User: I want to learn what makes a minibinder better against this bacterial transposase of the IS200/IS605 family. The target sequence, which may be one domain of the protein, is: MIKVLCVMKEKQSLSEVDKTKLYHVVFPTYGRLPLLVNPEQQQYVCTIVEEMIRFHTINISAYKVLTDHVHLLVKKEPGQSLPYIVKIVKGRTTHYFFQKYSDFKIDVGRSRLWAKGYHYTEIESERQLHVTTQYIKNNFDKYKNCK
The 93-residue starting binder is: MYNEKILELFEEALEAIEESDSPGVVIADFRHAVNLVALKQAKEGEGTLKEFFDKLWMEDEDEFDKYKTPTKKQAREQVELLKKKFEEYLKKQ

Predicted starting complex, target first:
């Protein structure tokens, strides 16, 4: 029996090891409508996301749920898929939201909580990470002028 | 008063796109700001901004979600198209 050579890889420098990647993700509500104007309903979405974070279902370091869209700061580990992480967040929030709000009135074209797509930006520096984190946590105050 | 605030939001969005690493995020936040203005008008009893923007947002959903990472040019063109449609709405007021 020849020895297993699974460790025959030449030594790699740490600079070429796979790295965790960070993404700023946004996705809107279905139809981009302000579906979450009810504060209790909006907060319940937050509760579902917090449970996913607490039980390590997903790795999110910052998030914001608004009346018509969501921001996520996603930490993607090597081997994970960003589309799959987004699918899990959308799927779990939709499932528990409609379980609790089963009489939420939705037309045929509005039978979903979220739109089918999302936008993202890879975060490639510490400066960009800081700016993005602050943007998610605080920047929506600049749009409060509409009050 | 609300119409002028919406025009200001369009200009702020176009300016923010040119300075942003995340043009898709700018569009999402712009829509949110517009929705807040439209909701405020609707709560005060009279006006049609909410009806107009609800319809505008639902038009051509595939066009709005066409790019996961839109370029600044793509985002600018989308906001300018929306602004043109809003200006047409204003002419009918």
């Amino acid at each position: 029996m020849i020895k297993v050579l699974c460790v025959m890889k030449e030594k790699q420098s740490l600079s070429e090891v796979d790295k965790t990647k960070l993404y700023h993700v946004v996705f809107p509500t279905y139809g981009r409508l302000p579906l979450l104007v009810n504060p209790e309903q909006q907060q319940y979405v937050c509760t579902i996301v917090e449970e996913m974070i607490r039980f390590h279902t997903i790795n999110i370091s910052a998030y914001k749920v608004l009346t018509d869209h969501v921001h996520l700061l996603v930490k993607k580990e090597p081997g994970q898929s960003l589309p799959y992480i987004v699918k899990i967040v959308k799927g779990r929030t939709t499932h528990y939201f409609f379980q609790k709000y089963s009489d939420f009135k939705i037309d045929v074209g509005r039978s979903r909580l979220w739109a089918k797509g999302y936008h993202y930006t890879e975060i490639e520096s510490e400066r960009q990470l800081h700016v993005t984190t602050q943007y998610i946590k605080n920047n929506f105050d600049k749009y409060k002028n509409c009050k | 008063m609300y119409n002028e605030k919406i025009l200001e939001l369009f200009e702020e969005a176009l300016e923010a796109i040119e300075e942003s690493d995340s043009p898709g995020v700018v569009i999402a936040d712009f829509r949110h700001a517009v929705n807040l203005v439209a909701l405020k008008q609707a709560k005060e009893g009279e006006g049609t901004l909410k009806e107009f923007f609800d319809k505008l947002w639902m038009e051509d959903e595939d066009e709005f979600d066409k790019y996961k990472t839109p370029t600044k040019k793509q985002a600018r063109e989308q906001v300018e198209l929306l602004k043109k449609k809003f200006e047409e709405y204003l002419k009918k007021q």
How does the starting design sit, and how far can I trust the picture?

Model: The binder lies mainly along its second and third helices, plus the loop after the third. On helix 2, the binder's Asp29 hydrogen-bonds to the target's His69, His71 and Tyr135, Val25 packs against His24, Val26 and Tyr135, and His32 reaches Leu66, Thr67, Asp68 and His69. On helix 3, Trp57, Phe64 and Asp65 gather around the target's Arg32, with Asp65 forming a salt bridge, while Asp54 and Met58 touch Leu33. In the loop, Lys68 pairs backbone to backbone with the target's Tyr120. All of this, structures and outcomes alike, is computed; nothing here has been measured at the bench.

User: The first step is Asp54→Gln, on helix 3 beside the target's Leu33. What does it do?

Model: Asp54→Gln is predicted to improve binding, so it becomes the reference. Asp54 packs on Leu33, and Gln54 does the same, so the contacts barely separate the two. One inference is that a neutral side chain suits a spot next to a hydrophobic leucine better than a charged one.

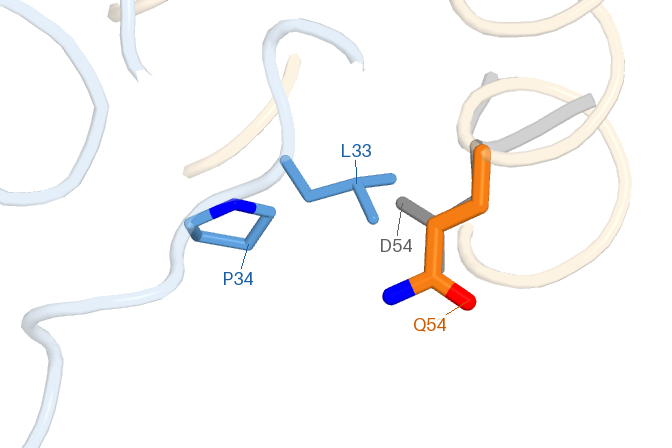
Binder swap Asp54→Gln, old side chain gray and new one orange, near the target's Leu33 and Pro34 in blue. These views use one predicted model apiece and draw its polar contacts as dashes; the text counts only contacts that most of the models share.

User: Next come two swaps at once: His32→Ser on helix 2 and Trp57→Asp on helix 3. Can a smaller polar residue and a new negative charge do the work?

Model: Together, His32→Ser and Trp57→Asp are predicted to bind much worse, and the reference stays put. His32 packs on Leu66, Asp68 and His69 and hydrogen-bonds to Thr67 and Asp68; Ser32 keeps only a hydrogen bond to Asp68. Asp57 gains a salt bridge with the target's Arg32, yet the whole pose shifts and Asn35 loses its hydrogen bond to Asp68. The small serine probably leaves much of His32's surface unfilled, but the pair can't tell us which swap costs more.

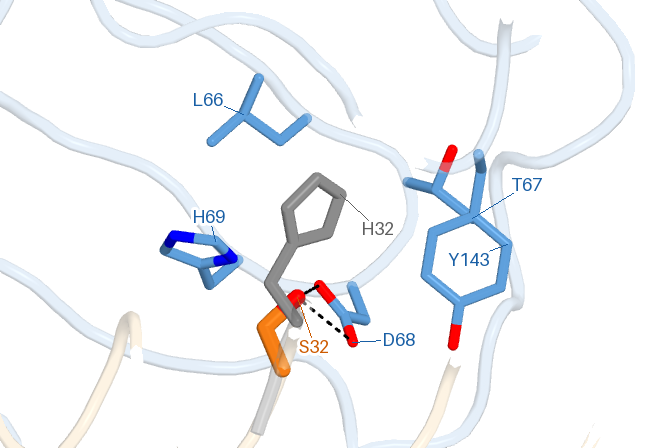
Binder swap His32→Ser, with the target's Leu66, Thr67, Asp68, His69 and Tyr143.

User: Now His32→Glu alone. It is longer than serine, but negatively charged. What happens?

Model: His32→Glu is predicted to impair binding, so the reference is unchanged. Glu32 still hydrogen-bonds to Thr67, packs on Asp68 and His69, and even adds a salt bridge with the target's Lys144. However, it loses the packing on Leu66 and brings a negative charge close to Asp68, also negative. That repulsion is a likely reason the new salt bridge doesn't pay off.

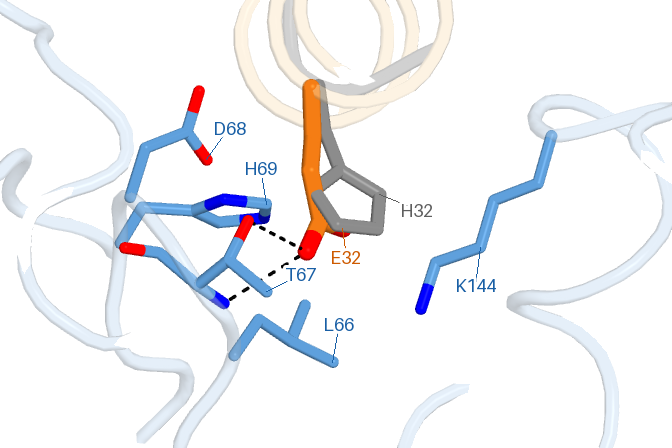
Binder swap His32→Glu, with the target's Leu66, Thr67, Asp68, His69 and Lys144.

User: Two more helix 2 positions change together: Ala33→Glu and Asn35→Met. How does the pair fare?

Model: Ala33→Glu with Asn35→Met is predicted to be very harmful, and the reference holds. In the reference, Ala33 has no lasting contact with the target, while the side chain of Asn35 hydrogen-bonds to Asp68 and to the backbone of Arg32 and also packs on Pro34. Met35 keeps the proline contact but loses both hydrogen bonds, which a methionine can't replace. Glu33 only grazes Phe140, Lys142 and Tyr143. The lost polar contacts probably matter, though the two effects remain tangled.

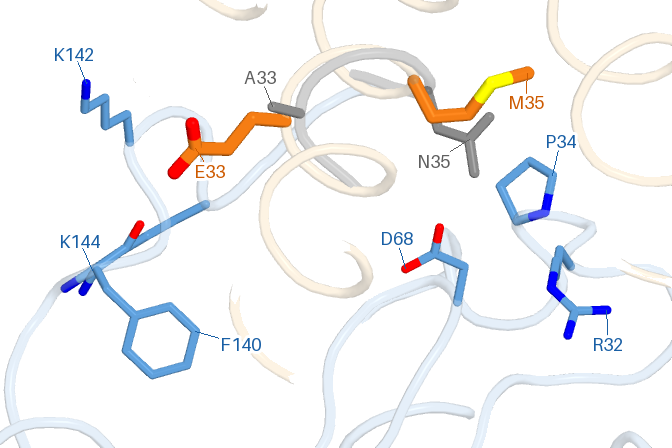
Binder swaps Ala33→Glu and Asn35→Met, with the target's Arg32, Pro34, Asp68, Phe140, Lys142 and Lys144.

User: On to Glu61→Arg on helix 3 and Pro70→Ala in the loop. Glu61 sits near several target residues, and Pro70 rests on His119. What is the prediction?

Model: Glu61→Arg plus Pro70→Ala is predicted to bind much worse; the reference stays. Glu61 lies lightly against the target's Arg32, Arg112, Ala115 and Lys116, a mostly positive patch. An arginine there would set like charges against each other, a plausible cause of trouble. The model doesn't settle on a reliable placement for either new side chain, so the new contacts can't be read, nor the blame divided.

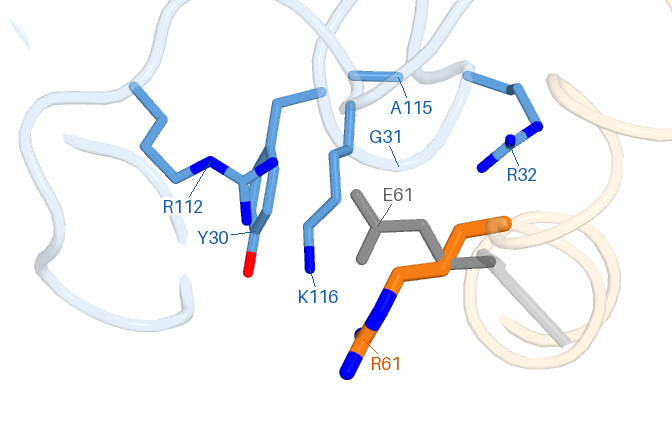
Binder swap Glu61→Arg, laid onto the earlier design's pose, with the target's Tyr30, Gly31, Arg32, Arg112, Ala115 and Lys116.

User: What about Gly24→Asp, at the start of helix 2, where the glycine lightly touches the target's Val26 and His119?

Model: Gly24→Asp is predicted to impair binding severely, and the reference is kept. Glycine has no side chain to fit in, whereas aspartate brings both bulk and charge. Lack of room is a reasonable inference, but with no dependable placement for Asp24, the contacts can't confirm it.

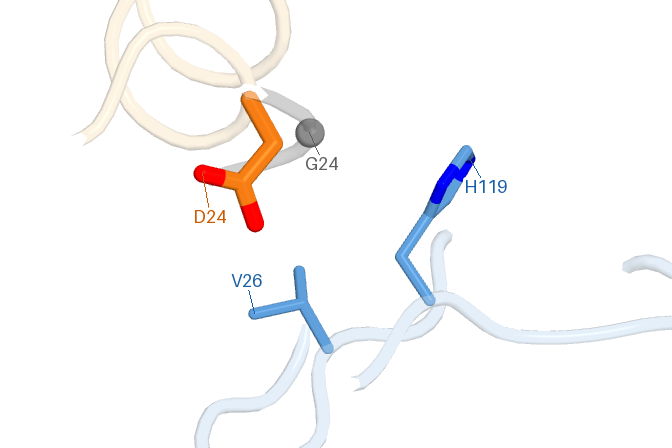
Binder swap Gly24→Asp, with the target's Val26 and His119.

User: Next door is Val25→Tyr. The valine packs on His24, Val26 and Tyr135 of the target. Would a large aromatic ring gain more?

Model: Val25→Tyr is predicted to be strongly harmful, so valine remains in the reference. Tyr25 keeps all three contacts and adds one with the target's His71, so on paper it touches more. The likely catch is size: a bulky ring may crowd this part of the interface.

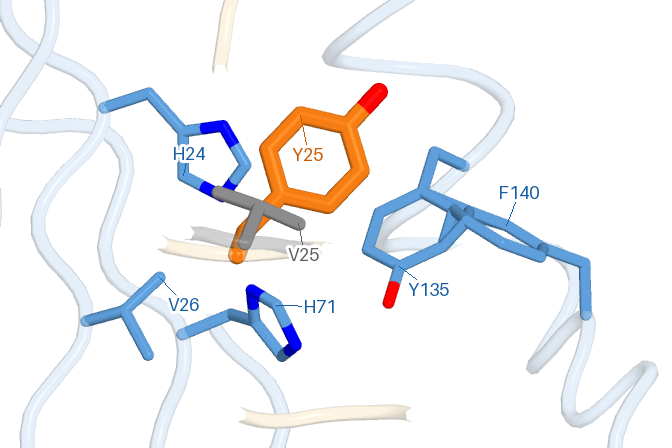
Binder swap Val25→Tyr, with the target's His24, Val26, His71, Tyr135 and Phe140.

User: Arg31→Trp, on helix 2, removes a positive charge that sits close to the target's own Arg32. Does that relieve anything?

Model: Arg31→Trp is predicted to bind much worse, and the reference doesn't move. Trp31 does escape the like-charge pairing, and it packs on Pro28, Arg32 and His69 where Arg31 packs only on Arg32. Meanwhile, the neighboring His32 loses its hydrogen bond to Thr67. That loss may contribute, but the contacts don't really explain so large a drop.

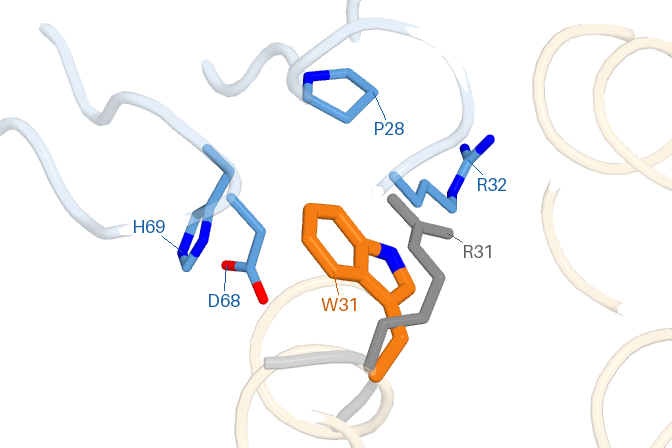
Binder swap Arg31→Trp, with the target's Pro28, Arg32, Asp68 and His69.

User: Back to position 54 with Gln54→Met. If Leu33 is the neighbor, shouldn't a greasy side chain suit it?

Model: Gln54→Met is predicted to be harmful, so Gln54 stays in the reference. Met54 packs on Leu33 just as Gln54 does, and Leu36 even picks up a contact with the target's Tyr143. The contacts give no clear reason for the decline. Perhaps a neutral but polar side chain suits this position, since both the charged aspartate and the nonpolar methionine are predicted to do worse.

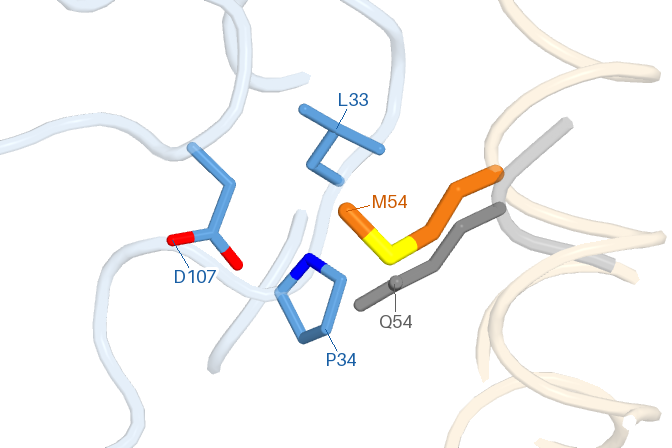
Binder swap Gln54→Met, with the target's Leu33, Pro34 and Asp107.

User: Position 24 again, now Gly24→Glu. Could a longer acid reach something useful?

Model: Gly24→Glu is predicted to bind much worse, leaving the reference as it is. Glu24 does reach: it packs on the target's His119 and hydrogen-bonds to Thr121. Yet Val25, right beside it, loses its packing on Val26. The inference is that any sizeable side chain here disturbs the close fit, and the added contacts don't make up for it.

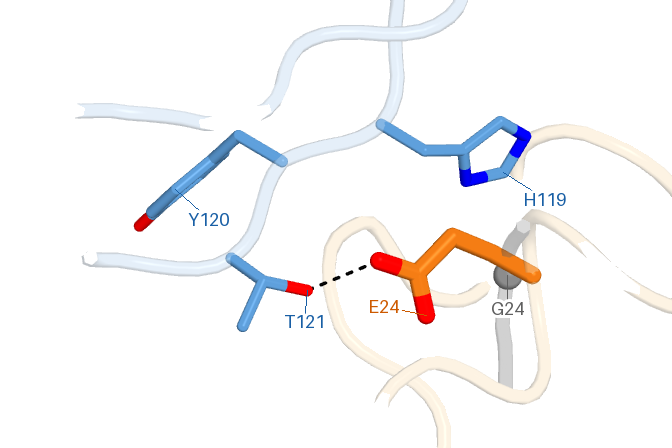
Binder swap Gly24→Glu, with the target's His119, Tyr120 and Thr121.

User: Val25→Ala goes the other way in size, trimming the side chain. Is contact lost for nothing?

Model: Val25→Ala is predicted to be helpful and becomes the new reference. Ala25 only brushes His24, Val26, His71 and Tyr135, so this residue itself holds less. Around it, though, Ser22 gains a hydrogen bond to His24, Asp29 packs on Phe140, and His32 packs on Thr67. A smaller side chain probably lets its neighbors settle closer.

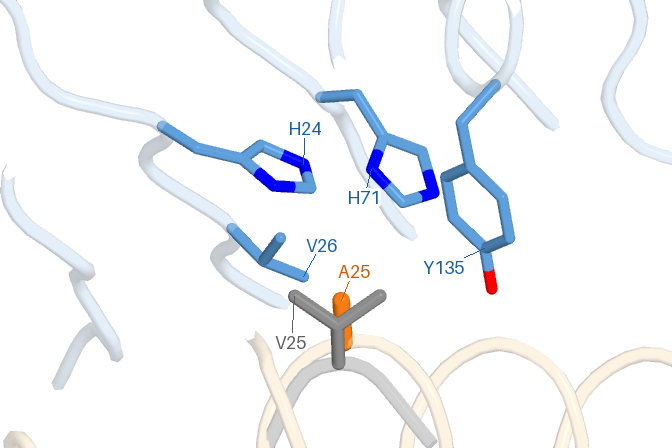
Binder swap Val25→Ala, with the target's His24, Val26, His71 and Tyr135.

User: Two helix 2 swaps arrive together: Asn35→Arg, facing Asp68, and Leu39→Phe, against Pro34. Do charge and bulk help?

Model: Asn35→Arg with Leu39→Phe is predicted to impair binding, and the reference carries on unchanged. Arg35 keeps the hydrogen bond to the backbone of Arg32 and forms a salt bridge with Asp68, while Phe39 packs on Pro34 as Leu39 does. Elsewhere, Phe64 trades its packing on Arg32 for His119. Placing another positive charge near Arg32 may offset the salt bridge, but neither swap is tested alone.

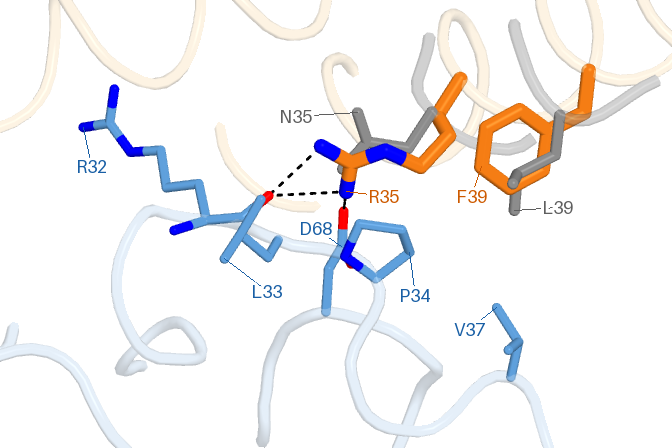
Binder swaps Asn35→Arg and Leu39→Phe, with the target's Arg32, Leu33, Pro34, Val37 and Asp68.

User: Now Met58→Phe on helix 3 and Thr69→Ala in the loop, where the threonine packs on Tyr120. What do they do as a pair?

Model: Met58→Phe with Thr69→Ala is predicted to bind better, so both enter the reference. Met58 packs on Gly31 and Val108; Phe58 packs on Tyr30, Gly31 and Leu33. Ala69 still packs on Tyr120, although Ser22 loses its hydrogen bond to Thr121. The broad aromatic ring plausibly fills the Tyr30 to Leu33 stretch well, but this step alone can't say how the gain divides.

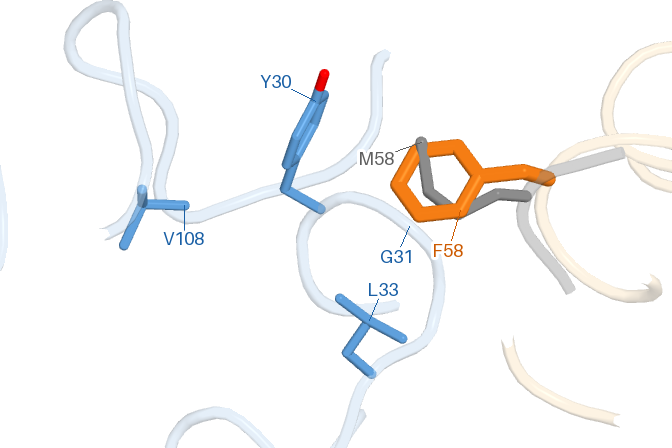
Binder swap Met58→Phe, with the target's Tyr30, Gly31, Leu33 and Val108.

User: Phe58→Val then tests that position by itself. Is a smaller hydrophobic residue enough?

Model: Phe58→Val is predicted to be very harmful, so Phe58 stays in the reference. Val58 has no lasting contact with the target, losing Tyr30, Gly31 and Leu33 at once. Phe64 also lets go of Arg32. Valine is probably too short to reach this surface, which supports a large side chain at 58, while the effect of Thr69→Ala remains unknown.

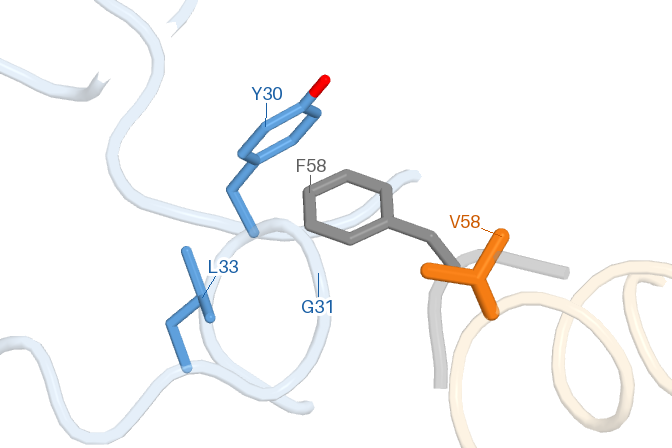
Binder swap Phe58→Val, with the target's Tyr30, Gly31 and Leu33.

User: And Ala25→Leu, putting a larger hydrophobic residue where the alanine now sits?

Model: Ala25→Leu is predicted to bind much worse, and the reference keeps its alanine. The model finds no trustworthy placement for Leu25, so there are no new contacts to interpret. The result does fit the idea that bulk is poorly tolerated here.

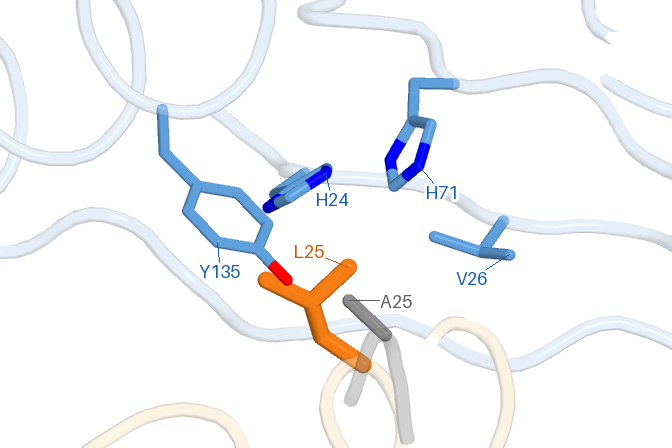
Binder swap Ala25→Leu, with the target's His24, Val26, His71 and Tyr135.

User: What about Ala25→Val, which restores the original residue in the present background?

Model: Ala25→Val is predicted to impair binding, though less severely than leucine, and the reference stands. Val25 regains its packing on His24, Val26 and Tyr135, and Ser22 hydrogen-bonds to Thr121 again. In exchange, Ser22 loses its hydrogen bond to His24, Asp21 its packing on Gln128, and His32 its packing on Leu66. Again, the larger side chain seems to gain contact for itself at its neighbors' expense.

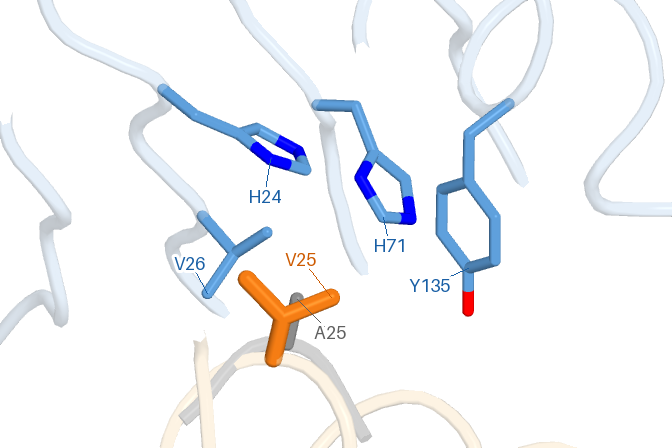
Binder swap Ala25→Val, with the target's His24, Val26, His71 and Tyr135.

User: So which design comes out on top, and what has changed?

Model: The best is the reference with Asp54→Gln, Val25→Ala, Met58→Phe and Thr69→Ala, predicted to bind much better than the starting design. Its sequence is: MYNEKILELFEEALEAIEESDSPGAVIADFRHAVNLVALKQAKEGEGTLKEFFQKLWFEDEDEFDKYKAPTKKQAREQVELLKKKFEEYLKKQ

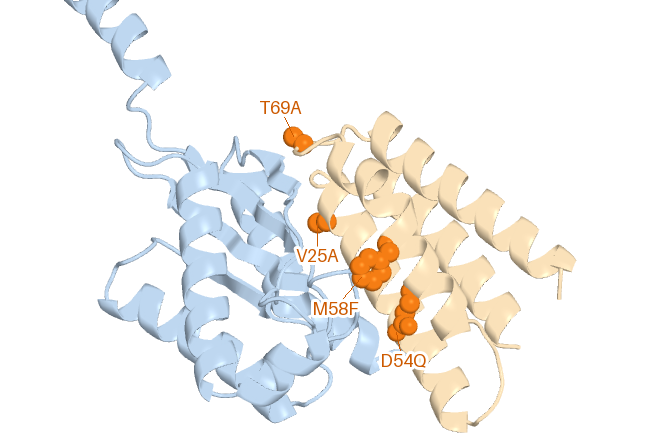
The whole final complex, target pale blue and binder pale orange, with side chains that differ from the start as orange spheres.

User: What, then, does this target want from a binder?

Model: The predictions favor a close-fitting helix 2. Keep position 24 as glycine, since both acids tried there do much worse, and position 25 as alanine, since valine, leucine and tyrosine all lose ground. Asp29 hydrogen-bonds to the target's His69, His71 and Tyr135, and no swap tests it. Keep His32, which combines packing with hydrogen bonds around Thr67 and Asp68; avoid a negative charge there. Asn35 offers hydrogen bonds to Asp68 and the Arg32 backbone, though its replacements are tried only alongside other swaps. Arg31 is best left alone, even if the contacts don't say why.

On helix 3, the predictions favor a large aromatic residue at 58, against Tyr30, Gly31 and Leu33, and neutral, polar glutamine at 54. Around the target's Arg32, acids look sensible: Asp65 and Glu61 both form salt bridges with it in the final design. Avoid adding positive charge there, a caution that rests partly on paired swaps. In the loop, Lys68 pairs with Tyr120 through its backbone, and alanine at 69 is acceptable alongside Phe58, its own share unproven. Above all, more contact at one residue isn't automatically better: Tyr25 and Glu24 both touch more of the target and are still predicted to bind much worse.